# Side-chain swaps in an antibody against a Curtobacterium DUF1508 protein

The target, a DUF1508 domain-containing protein from Curtobacterium: MPNRLEWVRDAEDHWKVSFGADPLCEVTRARQYVVSSPDRSIRGAHSSLEGARAQVQAWVRWSGR

The starting binder, an antibody Fv: VH: QVQLVQSGAEVKKPGSSVKVSCKASGGTFSEYAISWVRQAPGQGLEWMGWIFPKFNNANYAQKFQGRVIITADESSNTAYMELNSLKSEDTAVYYCAKNALGLDEDGEYTSVGALVIWGQGTMVTVSS VL: DIVLTQTPLSLPVSLGDQASISCRSSQSLLNSYGNTFLHWYLQKPGQSPKLLIYKVSNRASGVPDRFSGSGSGTDFTLKISRVEAEDLGVYFCSQKDLSLRITFGAGTKLELK

Predicted starting complex, target first:
């Protein structure tokens, strides 16, 4: 029963983000924390991981999951 | 109640650019998403893209990718749509519209992608 | 992109008639979380569009009971039980997918015979 965002850090500067079993997006740290997805449905750049988390949380709300 | 008030009509030459503004009044921008939709004379509605002003992040319909830039200024509660390399086919009324995100007493609009509040429209005429 | 096909494109009526407008999508609009984000708008002559129905069957605030929406999957219908003069204009169906992309049907013009 998937019911929340899960963040998996799979490299030093990289996270995979899912909602339940469904992949949503990735976050990559470089100069900024870059949110992206393969279908380009979510894109963003943030000065902190907290900003990236906020965007992903809002996007889950807006996508109607 | 939020109202969306757009900038005035514009007449442009082919090859130029236009920037239309959309100011929210009577409310706050911080939890809204704004879509831009256009309508050529006698034609249907065509979604161009959206912006989430809180994150200043935009996404575009594929047809407009590379020609449209959608921005927002949260401090002034204003969204902007800029369309570059104008052609006569871009002659249309351009609307901004608020996507349904929570905060409405009805609650039913949250996260549904319905365009609940529309600006008055901005006529952009592209002619030589 | 999900394509929405409206029929008819023009619907001539007399006042007091029942009217029915179809919207068919190129793929199911039932998402994996059980939601269907299919909406209807009315654009009266010279005006901006207004939301009538959201999520298939829910009337927006201030929309009279004579408007009803129904359907599932790929087939959706807007019905007007008794057409009034203020109902004349162009009706659009619209959808949002999980990628937050929006598409519109081509519109159905409700007009007097």
């Amino acid at each position: 029963m998937p019911n929340r965002l899960e963040w998996v850090r799979d490299a030093e500067d990289h996270w995979k983000v899912s909602f339940g079993a469904d992949p949503l997006c990735e976050v990559t740290r470089a100069r900024q924390y870059v949110v992206s997805s393969p279908d380009r449905s979510i894109r963003g750049a943030h000065s902190s991981l907290e900003g990236a988390r906020a965007q992903v949380q809002a996007w889950v709300r807006w996508s109607g999951r | 109640q939020v109202q969306l008030v757009q900038s005035g009509a514009e007449v442009k030459k082919p090859g130029s650019s236009v920037k239309v503004s959309c100011k929210a009044s009577g409310g706050t921008f911080s939890e809204y998403a704004i879509s831009w939709v256009r309508q050529a004379p006698g034609q249907g509605l065509e979604w161009m893209g959206w912006i989430f002003p809180k994150f200043n992040n935009a996404n575009y319909a594929q047809k407009f990718q590379g020609r449209v830039i959608i921005t927002a200024d949260e401090s002034s509660n204003t969204a902007y749509m800029e369309l570059n390399s104008l052609k006569s086919e871009d002659t249309a009324v351009y609307y901004c519209a608020k996507n349904a995100l929570g905060l409405d007493e009805d609650g039913e609009y949250t996260s549904v992608g319905a365009l609940v509040i529309w600006g008055q429209g901005t006529m952009v005429t592209v002619s030589s | 992109d999900i394509v929405l096909t409206q029929t008819p494109l023009s619907l001539p009526v007399s006042l007091g008639d029942q009217a029915s407008i179809s919207c068919r999508s190129s793929q199911s609009l039932l998402n994996s979380y059980g939601n269907t984000f299919l909406h209807w708008y009315l654009q009266k002559p010279g005006q901006s569009p207004k939301l009538l129905i959201y999520k298939v069957s829910n009337r927006a605030s201030g929309v009279p009971d004579r408007f009803s929406g129904s359907g599932s999957g790929t087939d959706f219908t807007l019905k007007i039980s008794r057409v009034e003069a203020e109902d004349l204009g162009v009706y659009f169906c619209s959808q949002k997918d999980l990628s937050l992309r929006i598409t519109f049907g081509a519109g159905t013009k409700l007009e007097l015979k």

The site spans the target's helical stretch around W59 and W62, the tail ending at R65, a loop around S41, and strand residues F19 and D22. Binder residues are marked heavy or light and numbered sequentially along each chain. All structures and outcomes are computed, so experiments might show something different.

## Round 1: light L to M at position 100

Q: Could this swap cost the binder some of its grip?

A: No, the predicted grip tightens. Like the leucine, light M100 rests against target W59, W62 and S63, and heavy A33 now touches target W62. The flexible, unbranched methionine may fit this surface better. The swap carries forward.

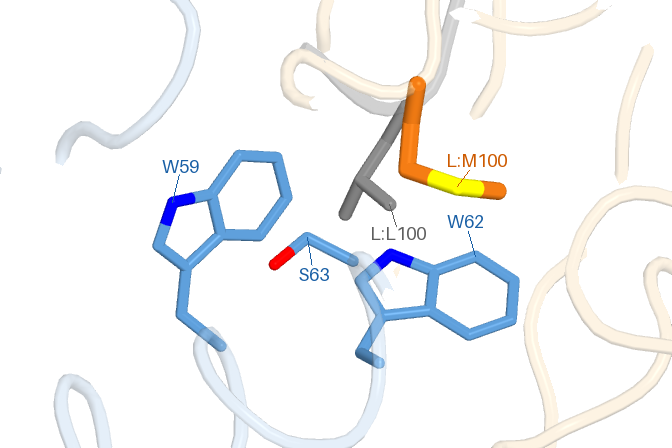
Light L to M at position 100, with the old side chain gray, the new one orange, and target W59, W62 and S63 blue. These views use one predicted model apiece and draw its polar contacts as dashes; a bond that most other predictions lack is treated as absent in the text.

## Round 2: heavy A to F at position 33, A to I at 58, and S to T at 111

Q: Is this variant a stronger binder than the best design so far?

A: Yes, it is predicted to be stronger. Heavy F33 reaches target W59 as well as W62. Heavy T111 lies against target W62 and hydrogen-bonds to its backbone, where serine had no lasting contact. Heavy I58 keeps alanine's backbone bond to target R43. Elsewhere, heavy L101 gains target R61, while light M100 leaves target W62.

Fuller coverage of the tryptophans plausibly helps, but no swap can be credited alone. All three carry forward.

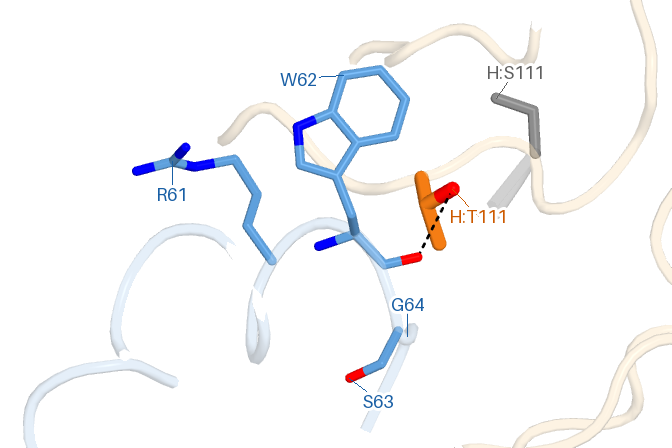
Heavy S to T at position 111 near target R61 through G64, with the old binder laid onto the new pose.

## Round 3: heavy N to F at position 57

Q: Claim: this variant and the best design so far bind about equally. True or false?

A: False; predicted binding is far worse. Heavy N57 hydrogen-bonds to the backbone of target S41 and R43, which a phenyl ring cannot do. That loss is a likely cause, though the variant cannot be placed reliably. Asparagine stays.

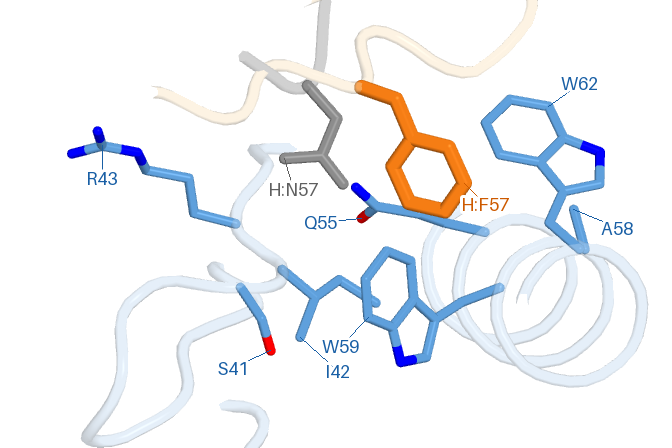
Heavy N to F at position 57, with target S41, I42, R43 and Q55.

## Round 4: heavy N to Q at position 57 and G to L at 102

Q: Could this pair loosen the binder's hold?

A: No, the modelled hold tightens. The longer heavy Q57 keeps the bond to target S41's backbone, gives up target R43, and adds packing against target I42 and a hydrogen bond to target Q55. Heavy N59 loses its bond to target R40.

Heavy position 102 makes no lasting contact either way. An amide bridging the target's loop and helix is therefore the likelier explanation, although neither swap is tested alone. Both carry forward.

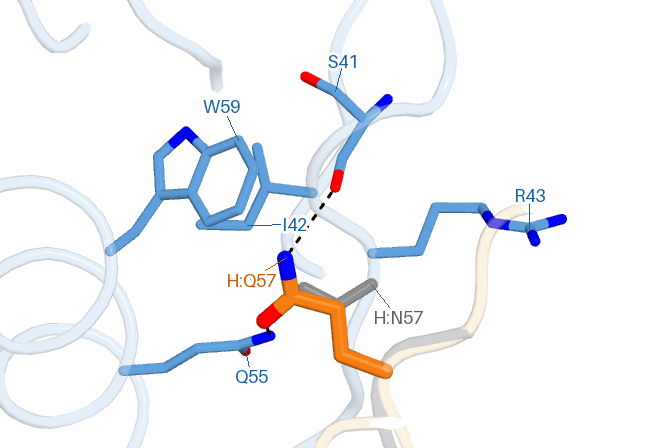
Heavy N to Q at position 57, with target S41, I42, R43 and Q55.

## Round 5: light Y to E at position 33

Q: Does this variant bind more strongly than the best design so far?

A: No, it is predicted to be weaker. Glutamate still lies against target F19 and R65, but trades tyrosine's hydrogen bond to target D22 for a salt bridge with target R4. Heavy Y32 also leaves target W62. The salt bridge apparently cannot repay losing the ring and its hydroxyl. Tyrosine stays.

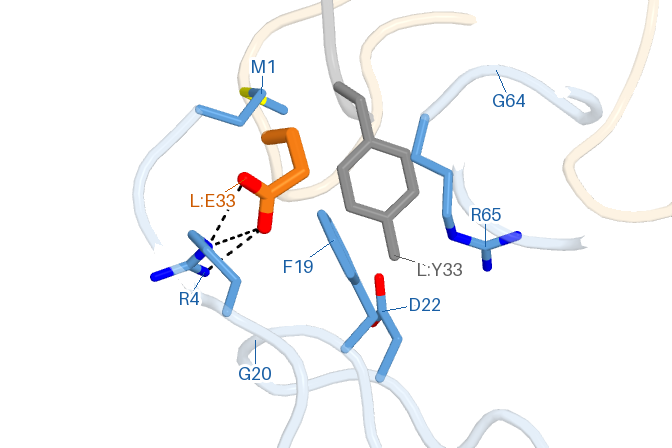
Light Y to E at position 33, with target R4, F19, D22 and R65.

## Round 6: heavy F to G at position 55

Q: Claim: this swap leaves binding about the same. True or false?

A: False; computed binding is far worse, and no dependable pose emerges. Heavy F55 covers target H46, A54, Q55 and A58. Glycine has no side chain and presumably leaves that patch bare. Phenylalanine stays.

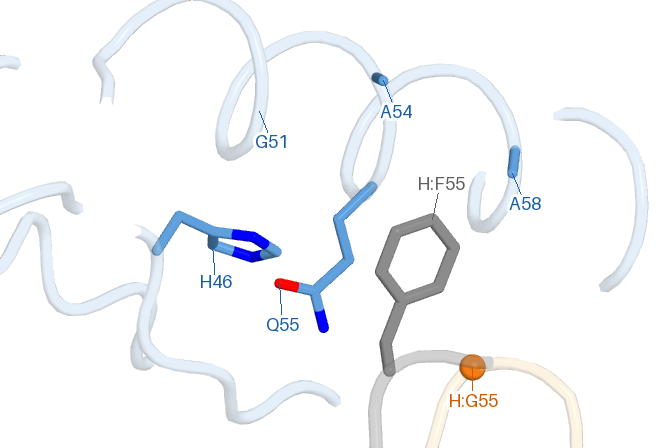
Heavy F to G at position 55, with target H46, A54, Q55 and A58.

## Round 7: heavy Q to F at position 57 and N to E at 99

Q: Could these swaps cost the binder some grip?

A: Yes, the predicted grip loosens greatly. Heavy F57 replaces glutamine's hydrogen bonds with packing against target Q55, A58 and W59, while heavy E99 loses asparagine's contact with target W62. Heavy Y32, F33 and F52 lose helix contacts, and gains at target S41, R43 and R61 do not compensate. This round cannot apportion blame, and both swaps are dropped.

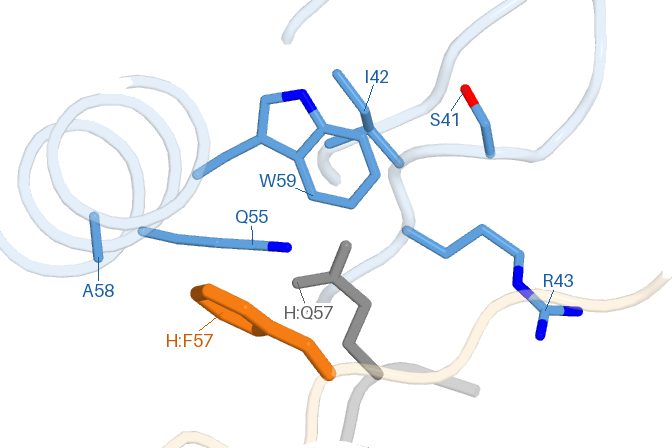
Heavy Q to F at position 57, with target S41, Q55, A58 and W59.

## Round 8: heavy N to D at position 56 and N to E at 99

Q: Is this variant stronger than the best design so far?

A: No, it is modelled as far weaker, with no trustworthy placement. Beforehand, heavy N56 has no lasting target contact and heavy N99 touches target W62. Both swaps add negative charge, which is costly to bury, and either could be responsible. Neither is kept.

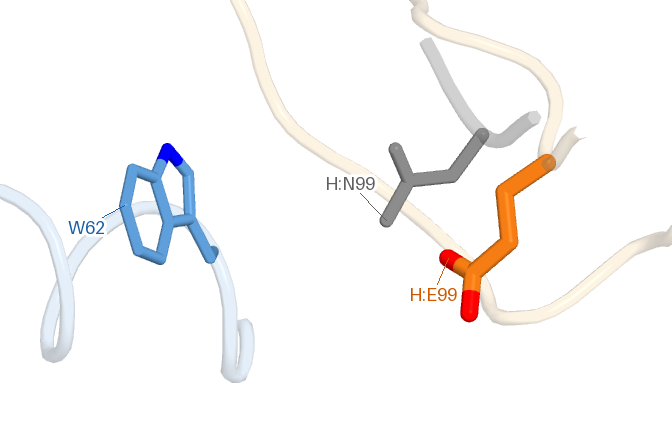
Heavy N to E at position 99, with target W62.

## Round 9: heavy Q to F at position 57

Q: Claim: on its own, this swap leaves binding about equal. True or false?

A: False; predicted binding is far worse, and the pose is uncertain. The ring cannot reproduce glutamine's bonds to target S41 and Q55. Together with round 3, this suggests that the position needs a hydrogen-bonding side chain or tolerates a ring poorly. Glutamine stays.

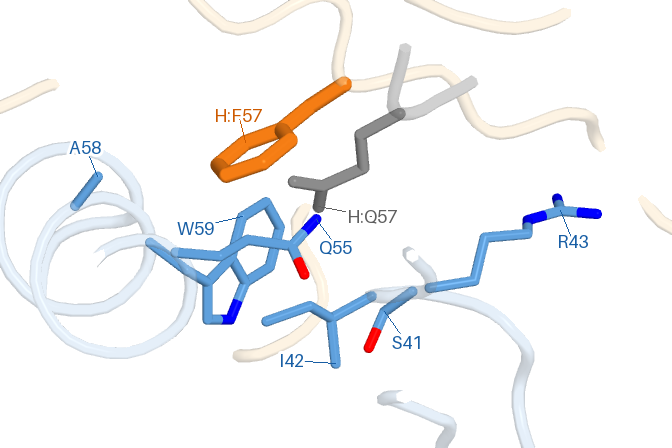
Heavy Q to F at position 57, with target S41, I42 and Q55.

## Round 10: heavy N to E at position 99

Q: Could this swap alone weaken the grip?

A: Yes, the computed grip loosens sharply. Heavy E99 loses contact with target W62. As in round 7, heavy Y32, F33 and F52 lose target W62, W59 and A58, respectively, although heavy F55, Q57 and N59 gain contacts. A longer, charged side chain seems to disturb the aromatic cluster around the helix. Asparagine stays.

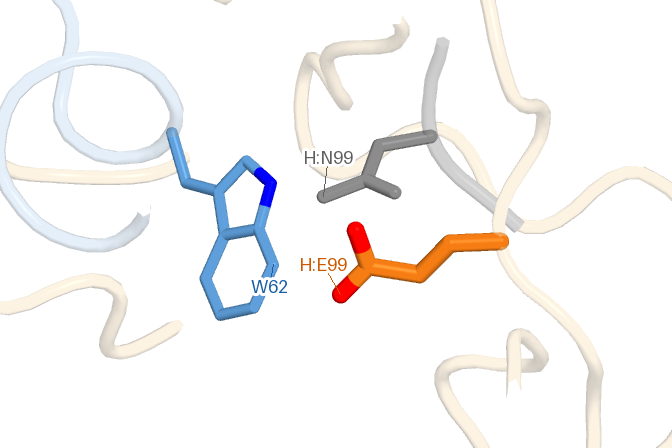
Heavy N to E at position 99, with target W62.

## Round 11: heavy N to G at position 99

Q: Is the glycine variant stronger than the best design so far?

A: No, the two are predicted to be about equivalent. Heavy G99 only grazes target W62, so asparagine's packing there appears dispensable. Glutamate's penalty thus probably comes from the charge or bulk it adds. The swap is not adopted.

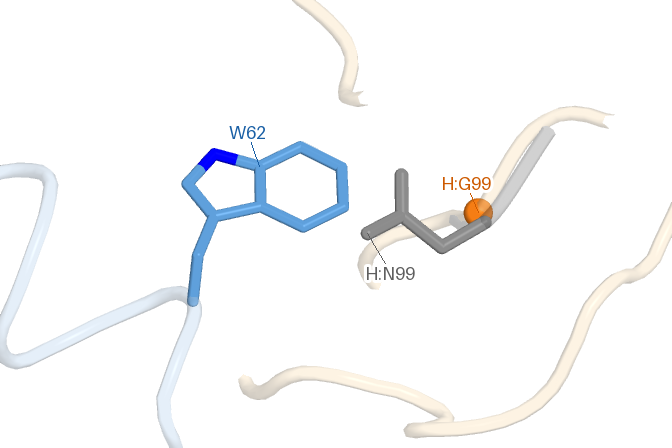
Heavy N to G at position 99, with target W62.

## Round 12: heavy A to I at position 100

Q: Claim: this variant roughly matches the best design so far. True or false?

A: False; it is expected to bind worse. Alanine and isoleucine both merely brush target W62, so the contacts do not explain the loss. Alanine stays.

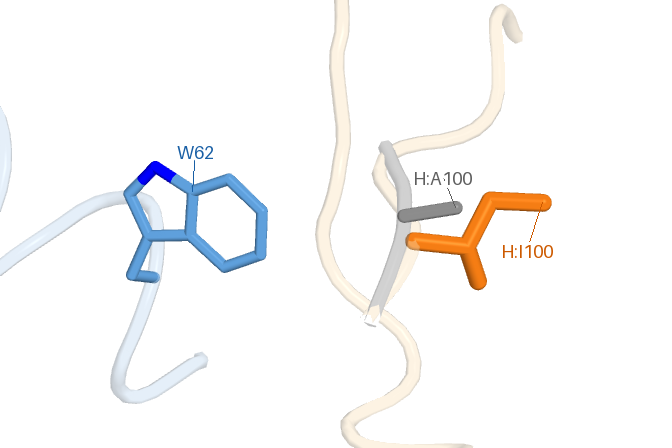
Heavy A to I at position 100, with target W62.

## Round 13: heavy Q to F at position 57, heavy T to V at 111, and light L to N at 98

Q: Could this trio cost the binder some of its hold?

A: Yes, the predicted hold is far looser, with no reliable pose. The swaps remove the amide that bonds to target S41 and Q55, a hydroxyl beside target W62's backbone, and a leucine resting on target R65. Heavy F57 is very damaging alone, so the other two cannot be judged. None is kept.

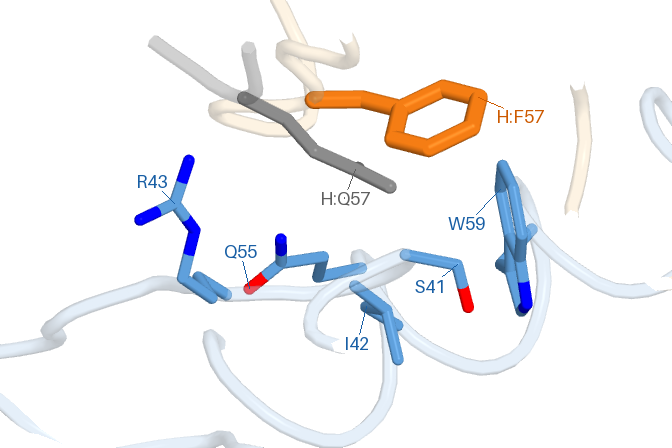
Heavy Q to F at position 57 near target S41, I42 and Q55, with the variant laid onto the earlier design's pose.

## Round 14: heavy W to K at position 50

Q: Does lysine here make a stronger binder?

A: No, a far weaker one in the prediction. Heavy W50 sits against target W59, which lysine scarcely reaches. Hydrogen bonds from heavy T111 to target W62 and from light L98 to target R65 also vanish, though heavy N59 gains one to target S41. A thin, charged chain is probably a poor substitute for the broad ring. Tryptophan stays.

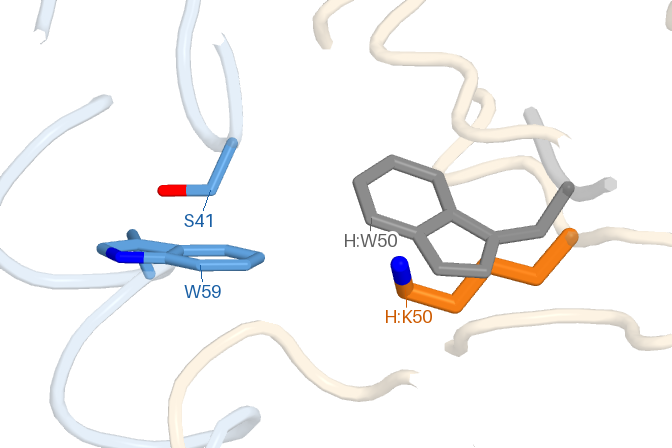
Heavy W to K at position 50, with target S41 and W59.

## Round 15: light Y to Q at position 33

Q: Claim: glutamine serves about as well as tyrosine here. True or false?

A: False; modelled binding is worse. Light Q33 still meets target F19 and R65 but bonds to target R4 instead of D22. Neighbouring bonds rearrange, with light S32 taking up target D22, and heavy L101 loses target R61. Since neutral glutamine and charged glutamate both fall short, the ring itself probably matters. Tyrosine stays.

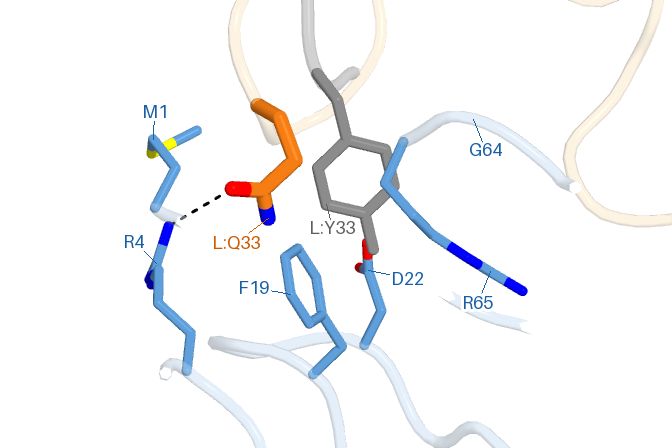
Light Y to Q at position 33, with target R4, F19, D22 and R65.

## Round 16: light L to A at position 98

Q: Could this swap loosen the grip?

A: Yes, the predicted grip loosens greatly. Light L98 lies against target R65 and bonds to it through its own backbone, whereas alanine only skims target W59, S63 and R65. Light N35 shifts its bond from target G64 to R65. Leucine's bulk may hold the tail in position for backbone bonding, and leucine stays.

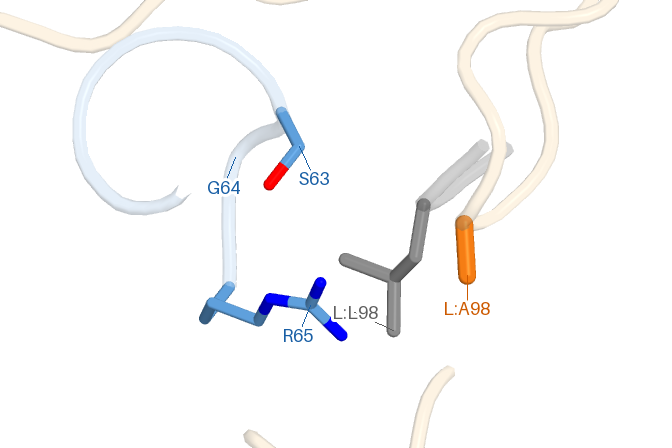
Light L to A at position 98, with target S63, G64 and R65.

## Round 17: light S to Y at position 99

Q: Is this variant stronger than the best design so far?

A: No, it is computed to be weaker. Serine's hydrogen bond to target D39 gives way to tyrosine packing against target D39 and S41. The carboxylate likely prefers a well-placed hydroxyl to a ring. Serine stays.

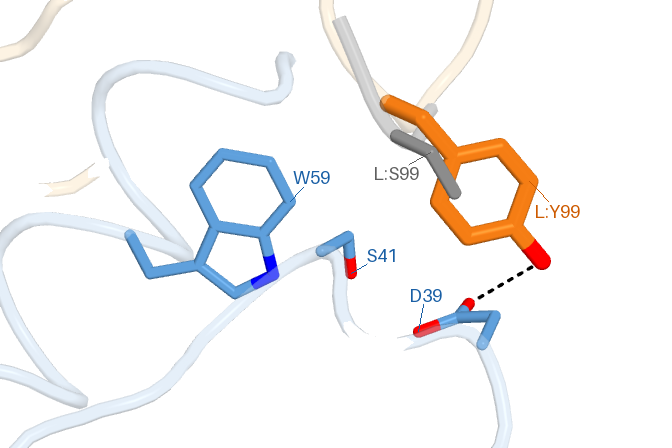
Light S to Y at position 99, with target D39, S41 and W59.

## Round 18: heavy Q to F at position 57 and A to V at 100

Q: Claim: this variant and the best design so far bind about equally. True or false?

A: False; predicted binding is far worse. Heavy F57 touches target S41, I42 and W59 without glutamine's hydrogen bonds, and heavy V100 loses alanine's faint contact with target W62. Heavy F55 also leaves target H46. The new phenylalanine could account for the drop, leaving valine's effect unknown. Neither is kept.

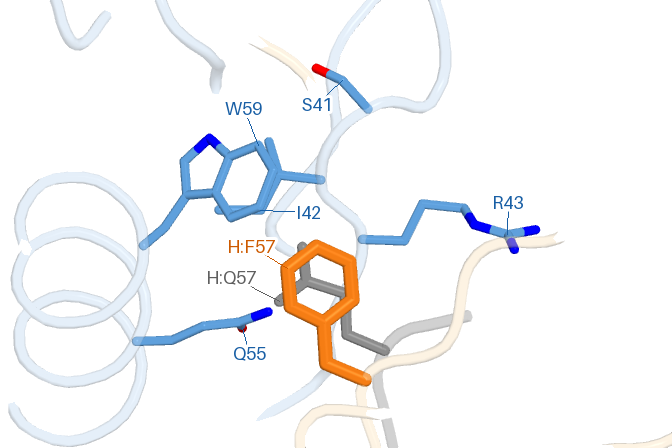
Heavy Q to F at position 57, with target S41, I42, Q55 and W59.

## What this target wants

The overall best design comes from round 4 and is predicted to bind far better than the start, with a confidently modelled interface. It carries light M100 and heavy F33, Q57, I58, L102 and T111.

Its sequence: VH: QVQLVQSGAEVKKPGSSVKVSCKASGGTFSEYFISWVRQAPGQGLEWMGWIFPKFNQINYAQKFQGRVIITADESSNTAYMELNSLKSEDTAVYYCAKNALLLDEDGEYTTVGALVIWGQGTMVTVSS VL: DIVLTQTPLSLPVSLGDQASISCRSSQSLLNSYGNTFLHWYLQKPGQSPKLLIYKVSNRASGVPDRFSGSGSGTDFTLKISRVEAEDLGVYFCSQKDLSMRITFGAGTKLELK

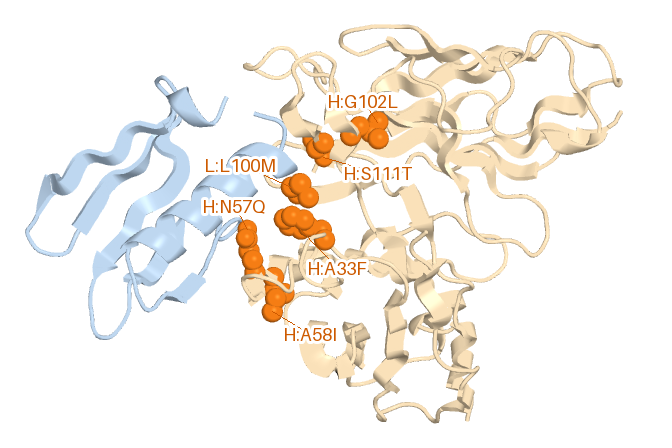
The whole final complex, with the target pale blue, the binder pale orange, and side chains that differ from the start as orange spheres.

On the target helix, the predictions favor aromatic and hydrophobic cover. Heavy Y32, F33, W50, F52 and L101 and light M100 surround target W59 and W62, while heavy T111 bonds to the helix backbone and heavy F55 covers the patch around target A54. Single swaps support heavy W50, heavy F55 and light M100 most directly.

At the target loop, they favor hydrogen bonding, with an amide at heavy 57 for target S41 and a small hydroxyl side chain at light 99 for target D39. At the tail, they favor leucine at light 98 and tyrosine at light 33, both against target R65.

The predictions argue against phenylalanine at heavy 57, tyrosine at light 99, glutamate at heavy 99, lysine at heavy 50 and isoleucine at heavy 100. They also disfavor removing the ring at light 33 or trimming heavy F55 or light L98.